A tryptophan sits on a helix of the hemerythrin domain-containing protein from Nocardia, offering a broad aromatic surface to anything that docks beside it. Nearby lie a small hydrophobic patch and several acidic side chains. Here an 86-residue minibinder is altered one change at a time against that site. Every structure and binding effect described below is a computational prediction, not a measurement.

The target sequence: MSTDPHRARALGRELIDTHQWLRSELRRVTHSLDEYPATTPIGSLRDLRAHCLAFCQALTAHHTSEDETAFPVLAQRFPDLRPVLTELSADHHLVADILTRMTTALAEVSIENLATVRAEVAGLSAILESHFQWEERRIAAALDELPSADYTAAELFSRRH

The starting binder: MDNEKLFKFLLRHLKYLLRRNPMLEEIFIEIMKELGDDIDIESLEKEKEKYFDKVDPEDREQYKIMIEIMKALIKVMKEMKKEKKQ

The two are predicted to dock like this:
Amino acid sequence: MSTDPHRARALGRELIDTHQWLRSELRRVTHSLDEYPATTPIGSLRDLRAHCLAFCQALTAHHTSEDETAFPVLAQRFPDLRPVLTELSADHHLVADILTRMTTALAEVSIENLATVRAEVAGLSAILESHFQWEERRIAAALDELPSADYTAAELFSRRH
Amino acid sequence: MDNEKLFKFLLRHLKYLLRRNPMLEEIFIEIMKELGDDIDIESLEKEKEKYFDKVDPEDREQYKIMIEIMKALIKVMKEMKKEKKQ
């Protein structure tokens, strides 16, 4: 595998890769919910809730790193982005509420309310996807312009593999 | 969460999605013309099914996202109306 620093340091690519991993974790949650109850013993519902918790923790850590590190770095280097970055940070508070709504819905899921819970999670998932797309479009190019020797994906995005 | 902030967030993301996808914008306009001011979740679900096969396969995921954002907007607007009556 190549260790060329120039190839390893496109920070907009790192943001997109981080979001792709988060998207895959969210798909694990929604897929597990779609399979319930057709394949679900009691243990499978525990697994669904564990997947949801893991996703929520990962997304929270990611948004915290963005708010505390990536966005301040971008705001310093690109003052014209400050209104967008302020808007994105404010949106992270709404995402935190979305995560709470998802966790609550999944904690209460049963055969009786399954259709309602599926609809709620689908709506919240679409909102999260729209946030990922918006953020990528607004800041990925600016991230690629940073002097990337100074930053890591772990610092900026809480990246995971 | 402040429903007014959620409403503005949802509307911004709907506008962004529609600007990126002119075919979905056309469908959105047709749905709004057909449903008018008294749009509700059930009528939107019927419209969703009406247009699904007309959406190019590569755009169907974005179409689903558009519909879910519209549903969320309907729900938030209903909650904001209840708050003003109280």
């Amino acid at each position: 595998m190549s260790t060329d620093p120039h190839r390893a340091r496109a920070l907009g690519r790192e943001l997109i890769d981080t979001h792709q991993w988060l998207r895959s974790e969210l798909r694990r949650v929604t897929h597990s919910l779609d399979e319930y109850p057709a394949t679900t013993p009691i243990g499978s519902l525990r697994d669904l809730r564990a997947h949801c918790l893991a996703f929520c923790q990962a997304l929270t850590a990611h948004h915290t790193s963005e708010d505390e590190t990536a966005f301040p770095v971008l705001a310093q280097r690109f003052p014209d982005l400050r209104p967008v970055l302020t808007e994105l940070s404010a949106d992270h508070h709404l995402v935190a509420d979305i995560l709470t709504r998802m966790t609550t819905a999944l904690a209460e899921v049963s055969i009786e309310n399954l259709a309602t819970v599926r609809a709620e999670v689908a709506g919240l998932s679409a909102i999260l996807e729209s946030h990922f797309q918006w953020e990528e479009r607004r800041i990925a190019a600016a991230l690629d312009e940073l002097p990337s020797a100074d930053y890591t994906a772990a610092e900026l995005f809480s990246r995971r593999h | 969460m402040d429903n007014e902030k959620l409403f503005k967030f949802l509307l911004r993301h709907l506008k962004y999605l529609l600007r990126r996808n002119p075919m979905l914008e056309e469908i959105f306009i047709e749905i709004m013309k057909e449903l008018g001011d008294d749009i509700d979740i059930e009528s939107l679900e019927k419209e969703k099914e009406k247009y699904f096969d007309k959406v190019d396969p590569e755009d169907r995921e974005q179409y689903k996202i558009m519909i879910e954002i519209m549903k969320a907007l309907i729900k938030v607007m209903k909650e904001m109306k209840k708050e003003k009556k109280q």

The binder meets the target mainly through helices 1 and 4. On helix 1, its Phe9 and Leu10 lie against the target's Ile127, its Arg12 pairs with the target's Glu87 and Asp91, and its His13 and Tyr16 rest on that tryptophan, Trp134. From helix 4, the binder's Ile65, Glu68 and Lys75 reach the target's stretch from Glu120 to Glu129. Each change is made to the best design so far and judged against it.

Is Y16F expected to raise or lower affinity? It is expected to raise it. The binder's Tyr16 lies against the target's Trp134 and Arg137, and Phe16 keeps those neighbors while also touching Gln133. The change removes only a hydroxyl, so a plain nonpolar ring may be the better match for the indole and the hydrocarbon stem of the arginine. Y16F is carried forward.

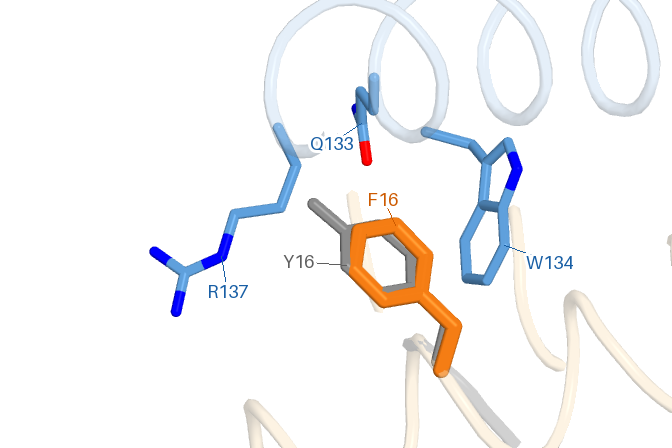
Y16F beside the target's Gln133, Trp134 and Arg137, with the old side chain in gray, the new one in orange and target residues in blue. Only one of the repeated predictions is pictured each time, with dashes for its possible hydrogen bonds; the text goes by what most predictions agree on, which may be fewer bonds.

Which binds more strongly, the F9Y design or the best design so far? The best design so far, by a wide predicted margin. The binder's Phe9 nestles among the target's Asp91, Leu94 and Ile127, whereas the tyrosine version cannot be placed on the target with confidence. A likely reading is that this largely greasy spot has no room for a hydroxyl, or cannot repay the cost of stripping away its water.

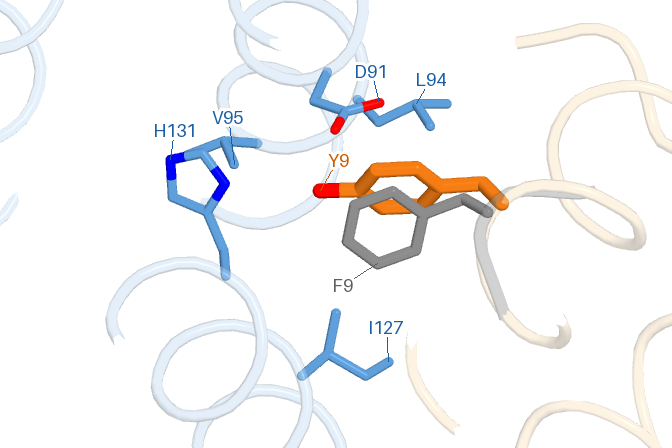
F9Y laid onto the earlier design's pose, among the target's Asp91, Leu94, Val95, Ile127 and His131.

Is there any binding benefit from E68Q? The prediction shows neither benefit nor harm. On helix 4, the binder's Glu68 lies over the target's Gly123 and Ala126, and Gln68 covers the same ground plus Ala122. The side chains have nearly the same shape, which suggests that the negative charge itself contributes little here. Glu68 stays.

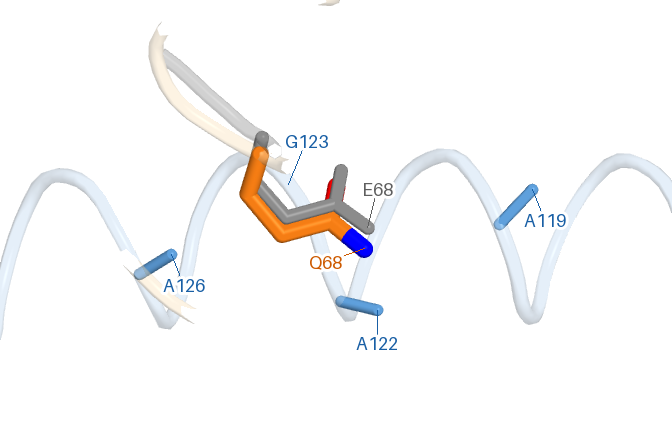
E68Q next to the target's Ala119, Ala122, Gly123 and Ala126.

Is binding preserved, improved or reduced after L6V? It is predicted to be sharply reduced. The binder's Leu6, on helix 1, only grazes the target's Leu94, yet with Val6 there is no lasting contact and the binder shifts on the target. So faint a contact hardly explains so large a loss. Valine is shorter and less comfortable in a helix, so both reach and helix stability may be involved.

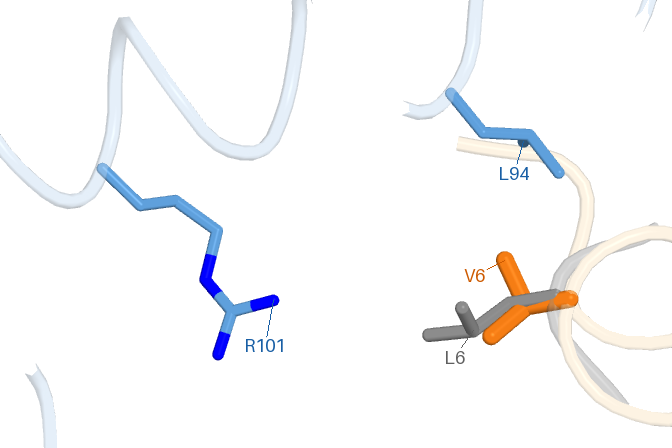
L6V with the target's Leu94 and Arg101.

Would F16A make the binder hold the target any differently? Yes, more weakly in the model. The binder's Phe16 spans the target's Gln133, Trp134 and Arg137, while Ala16 reaches only Trp134. A methyl group presumably cannot replace the surface that a ring covers, and a new contact between the binder's Met1 and the target's Arg101 does not make up the difference.

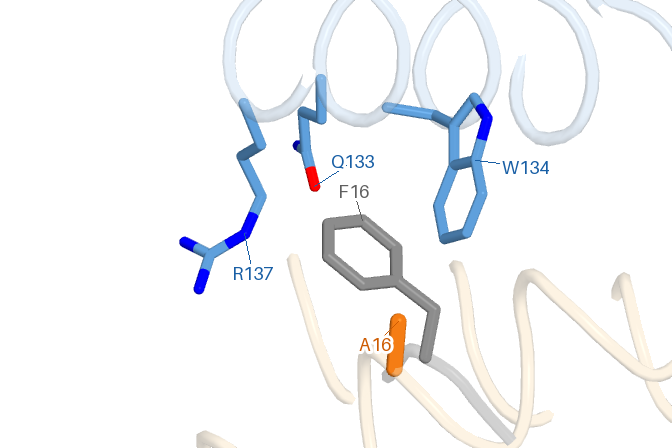
F16A facing the target's Gln133, Trp134 and Arg137.

Should L11V enhance affinity or reduce it? It is expected to enhance it. Position 11 is on the binder's helix 1, but neither leucine nor valine makes sustained contact with the target from there, so the contacts do not explain the gain. An effect on the binder's own packing is possible. L11V joins Y16F in the best design so far.

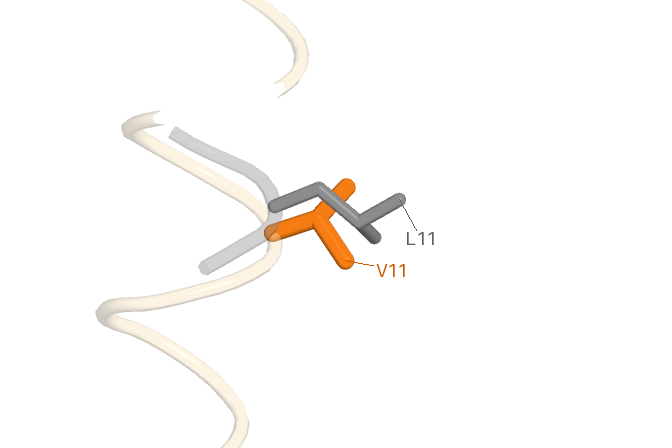
L11V, with no target residue near enough to draw.

How does E25Q rank against the best design so far? Their predicted binding looks equivalent. The binder's Glu25 belongs to helix 2 and does not engage the target, and neither does Gln25. Removing a charge away from the interface seems to matter little, and the change is not kept.

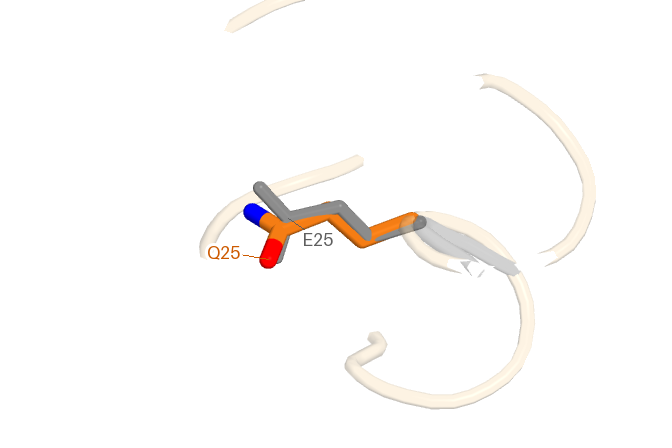
E25Q, with no target residue within drawing range.

Does M70A bring any binding benefit? No computed benefit, and no harm. Neither Met70 nor Ala70, on the binder's helix 4, stays in touch with the target. Elsewhere, the binder's Lys5 now meets the target's Leu94, and its Gln62 forms a hydrogen bond with the target's Gln133. Extra contacts do not necessarily make a better design, and Met70 remains.

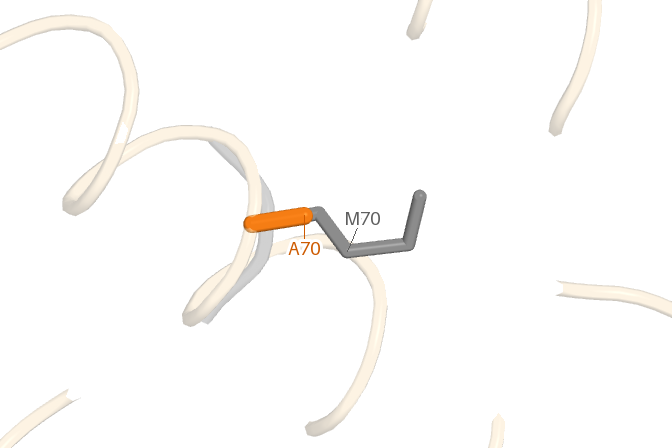
M70A, too far from the target for any of its residues to be drawn.

After H13L, is binding preserved, improved or reduced? Greatly reduced, according to the prediction. The binder's His13, on helix 1, hydrogen-bonds to the side chain and backbone of the target's Ser130 while resting against that serine and Trp134. With Leu13, the binder adopts a different pose and the new side chain meets the target's Ile127 instead. A leucine side chain cannot form hydrogen bonds, so the change probably removes a polar anchor that holds the helix in register.

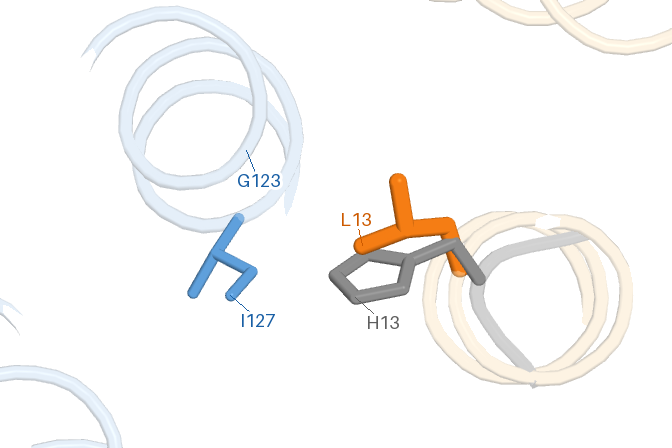
H13L near the target's Gly123 and Ile127, with the old binder laid onto the new pose.

Would E68K bind any differently from the best design so far? Yes, it is predicted to bind far more weakly. The binder's Glu68 lies along the target's Ala122, Gly123 and Ala126, but Lys68 has no settled partner and the binder docks differently. Since neutral glutamine is tolerated here, losing the negative charge is unlikely to be the whole cause. The positive charge or the longer side chain is the more plausible problem.

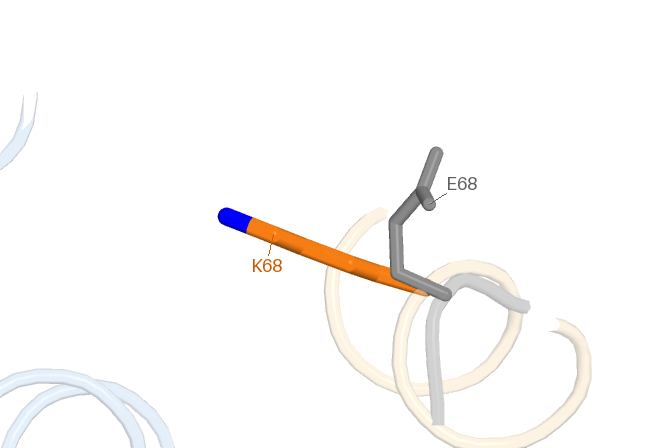
E68K with the old binder laid onto the new pose and no target residue close enough to show.

Is R12K expected to strengthen or weaken binding? It is expected to weaken it considerably. The binder's Arg12, on helix 1, forms salt bridges with the target's Glu87 and Asp91 and leans on Trp134. Lys12 keeps all of these partners, and the binder's Gln62 gains a hydrogen bond to the target's Gln133, so the contacts alone do not account for the loss. Arginine's flat, forked guanidinium group may bridge the acids and lie against the indole better than lysine's compact amine can.

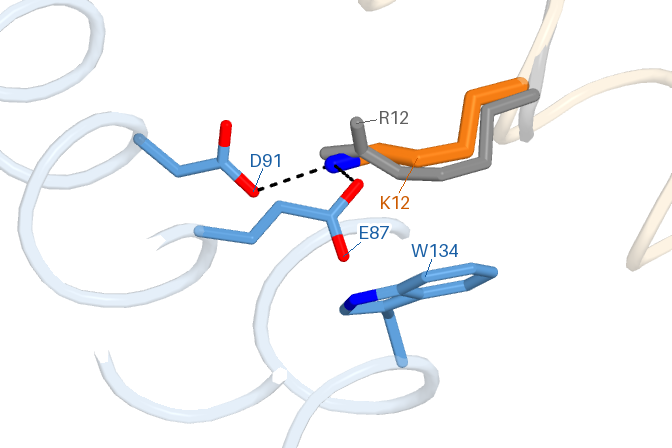
R12K among the target's Glu87, Asp91 and Trp134.

Between F9L and the best design so far, which holds the target more tightly? The best design so far is modelled as much the stronger. The contacts of the binder's Phe9 with the target's Asp91, Leu94 and Ile127 disappear with Leu9, and the pose changes. Hydrophobicity alone appears insufficient. With tyrosine also faring badly, this spot seems to call for the particular size and flat, nonpolar shape of phenylalanine.

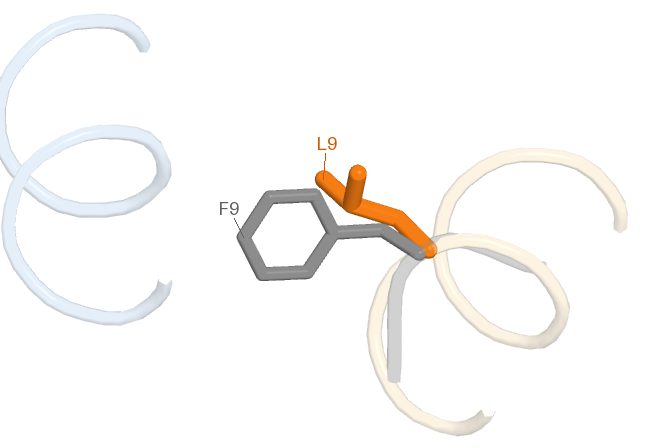
F9L with the old binder superimposed on the new pose and no target residue in drawing range.

Is there anything to gain from L10V? No, it is a large predicted liability. The binder's Leu10 presses against the target's Ile127, while Val10 finds no regular contact in a rearranged complex. Valine may be too short to close this hydrophobic junction, and its branching next to the backbone may also suit helix 1 less well at this position.

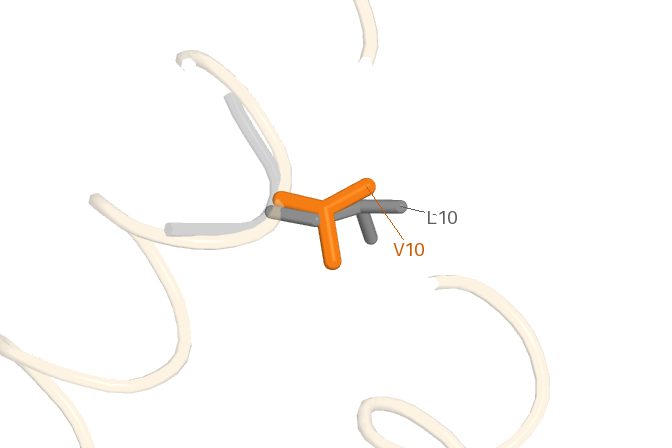
L10V with the old binder placed on the new pose and no target residue near enough to include.

Does F16Y preserve, improve or reduce binding? It reduces predicted binding, in agreement with the earlier change in the opposite direction. This time the binder's Tyr16 touches the target's Gln133, Trp134 and Arg137, just as Phe16 does. Reaching Gln133 therefore does not explain phenylalanine's advantage, and the hydroxyl itself looks like the more probable cost.

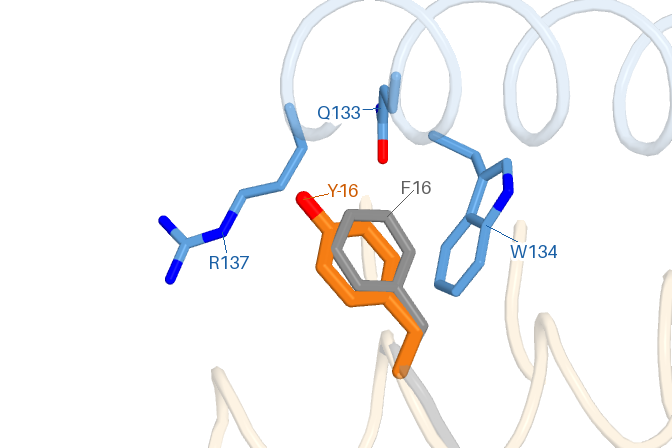
F16Y alongside the target's Gln133, Trp134 and Arg137.

Would F16M alter how well the binder grips the target? Yes, the computed grip is weaker. The binder's Met16 retains the ring's contacts with the target's Trp134 and Arg137 but not Gln133. Elsewhere, the binder's Phe9 and Arg20 pick up the target's His131 and Arg137 respectively, while its Ile65 loses the target's Ala126. Methionine is nonpolar but flexible, and it probably matches the tryptophan's surface less well than a rigid ring.

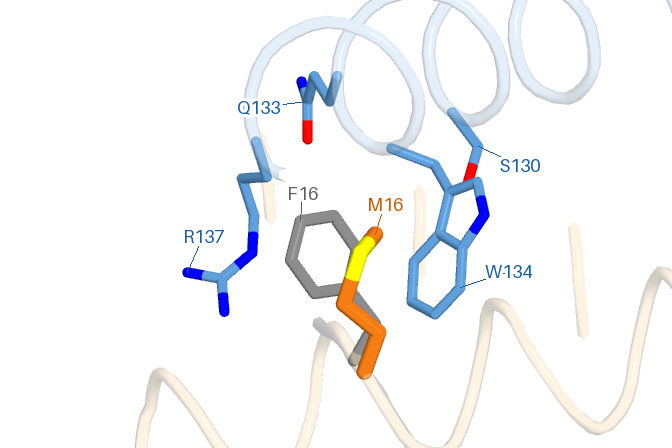
F16M with the target's Ser130, Gln133, Trp134 and Arg137.

Is L6F likely to increase or decrease affinity? It is predicted to increase it. Where the binder's Leu6 just brushes the target's Leu94, Phe6 reaches the target's Ile127, joining the binder's Phe9 and Leu10 around that residue. A larger side chain plausibly fills out this hydrophobic cluster, which also fits the poor showing of the smaller valine.

Helix 4 adjusts too: the binder's Gln62 hydrogen-bonds to the target's Gln133, its Glu61 comes close to the target's similarly charged Glu129, and its Ile65 leaves the target's Ala126. The gain may therefore involve more than the ring's own contact. L6F is carried forward.

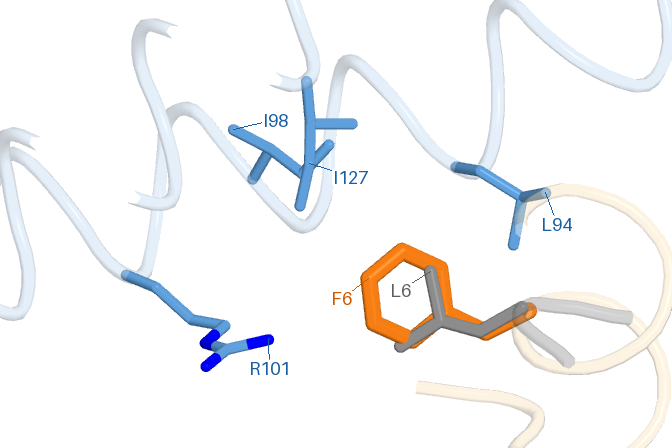
L6F near the target's Leu94, Ile98, Arg101 and Ile127.

Set F16I against the best design so far: which binds more strongly? The best design so far, and the predicted gap is large. The binder's Phe16 covers the target's Gln133, Trp134 and Arg137, but with Ile16 no reliable docking emerges, so there are no new contacts to interpret. Alanine and methionine also lack a ring and cost less when tried, which hints at an added penalty from isoleucine's branching close to the helix backbone.

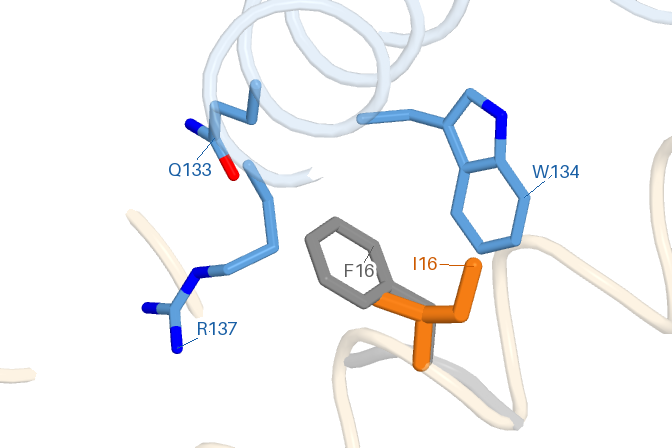
F16I laid onto the earlier design's pose, by the target's Gln133, Trp134 and Arg137.

The best design overall carries L6F, L11V and Y16F. It is predicted to bind far better than the starting binder, and its interface is modelled with confidence.

Its sequence: MDNEKFFKFLVRHLKFLLRRNPMLEEIFIEIMKELGDDIDIESLEKEKEKYFDKVDPEDREQYKIMIEIMKALIKVMKEMKKEKKQ

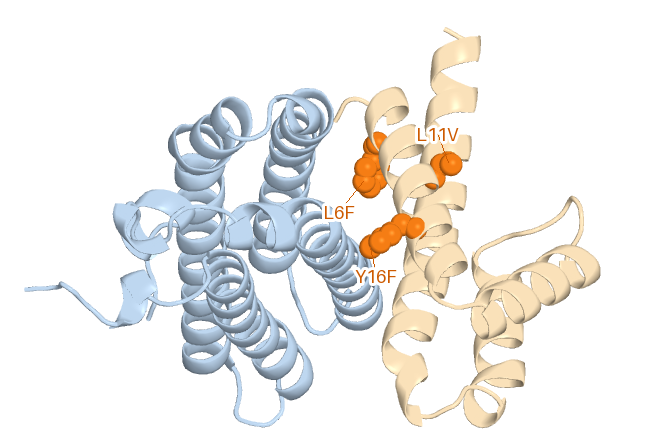
The whole final complex, with the target in pale blue, the binder in pale orange and the side chains changed by L6F, L11V and Y16F as orange spheres.

So what does this target want from a binder? The predictions favor an interface carried by helix 1, with large nonpolar side chains gathered around the target's Ile127: phenylalanine at binder positions 6 and 9, and leucine at 10. Further along, they favor the binder's Arg12 for the target's Glu87 and Asp91, its His13 for hydrogen bonding to the target's Ser130, and its Phe16 against the target's Trp134 and Arg137. Valine is preferred to leucine at binder position 11, for reasons the contacts do not reveal.

The predictions argue against shortening binder positions 6 or 10 to valine, adding a hydroxyl or giving up the ring at 9 or 16, placing leucine at 13, and using lysine at 12 or 68. There is more freedom outside helix 1, where glutamine at 25 or 68 and alanine at 70 make little predicted difference. On the face of helix 1 that meets the target, exact shape seems to matter so much that even a conservative change can be costly.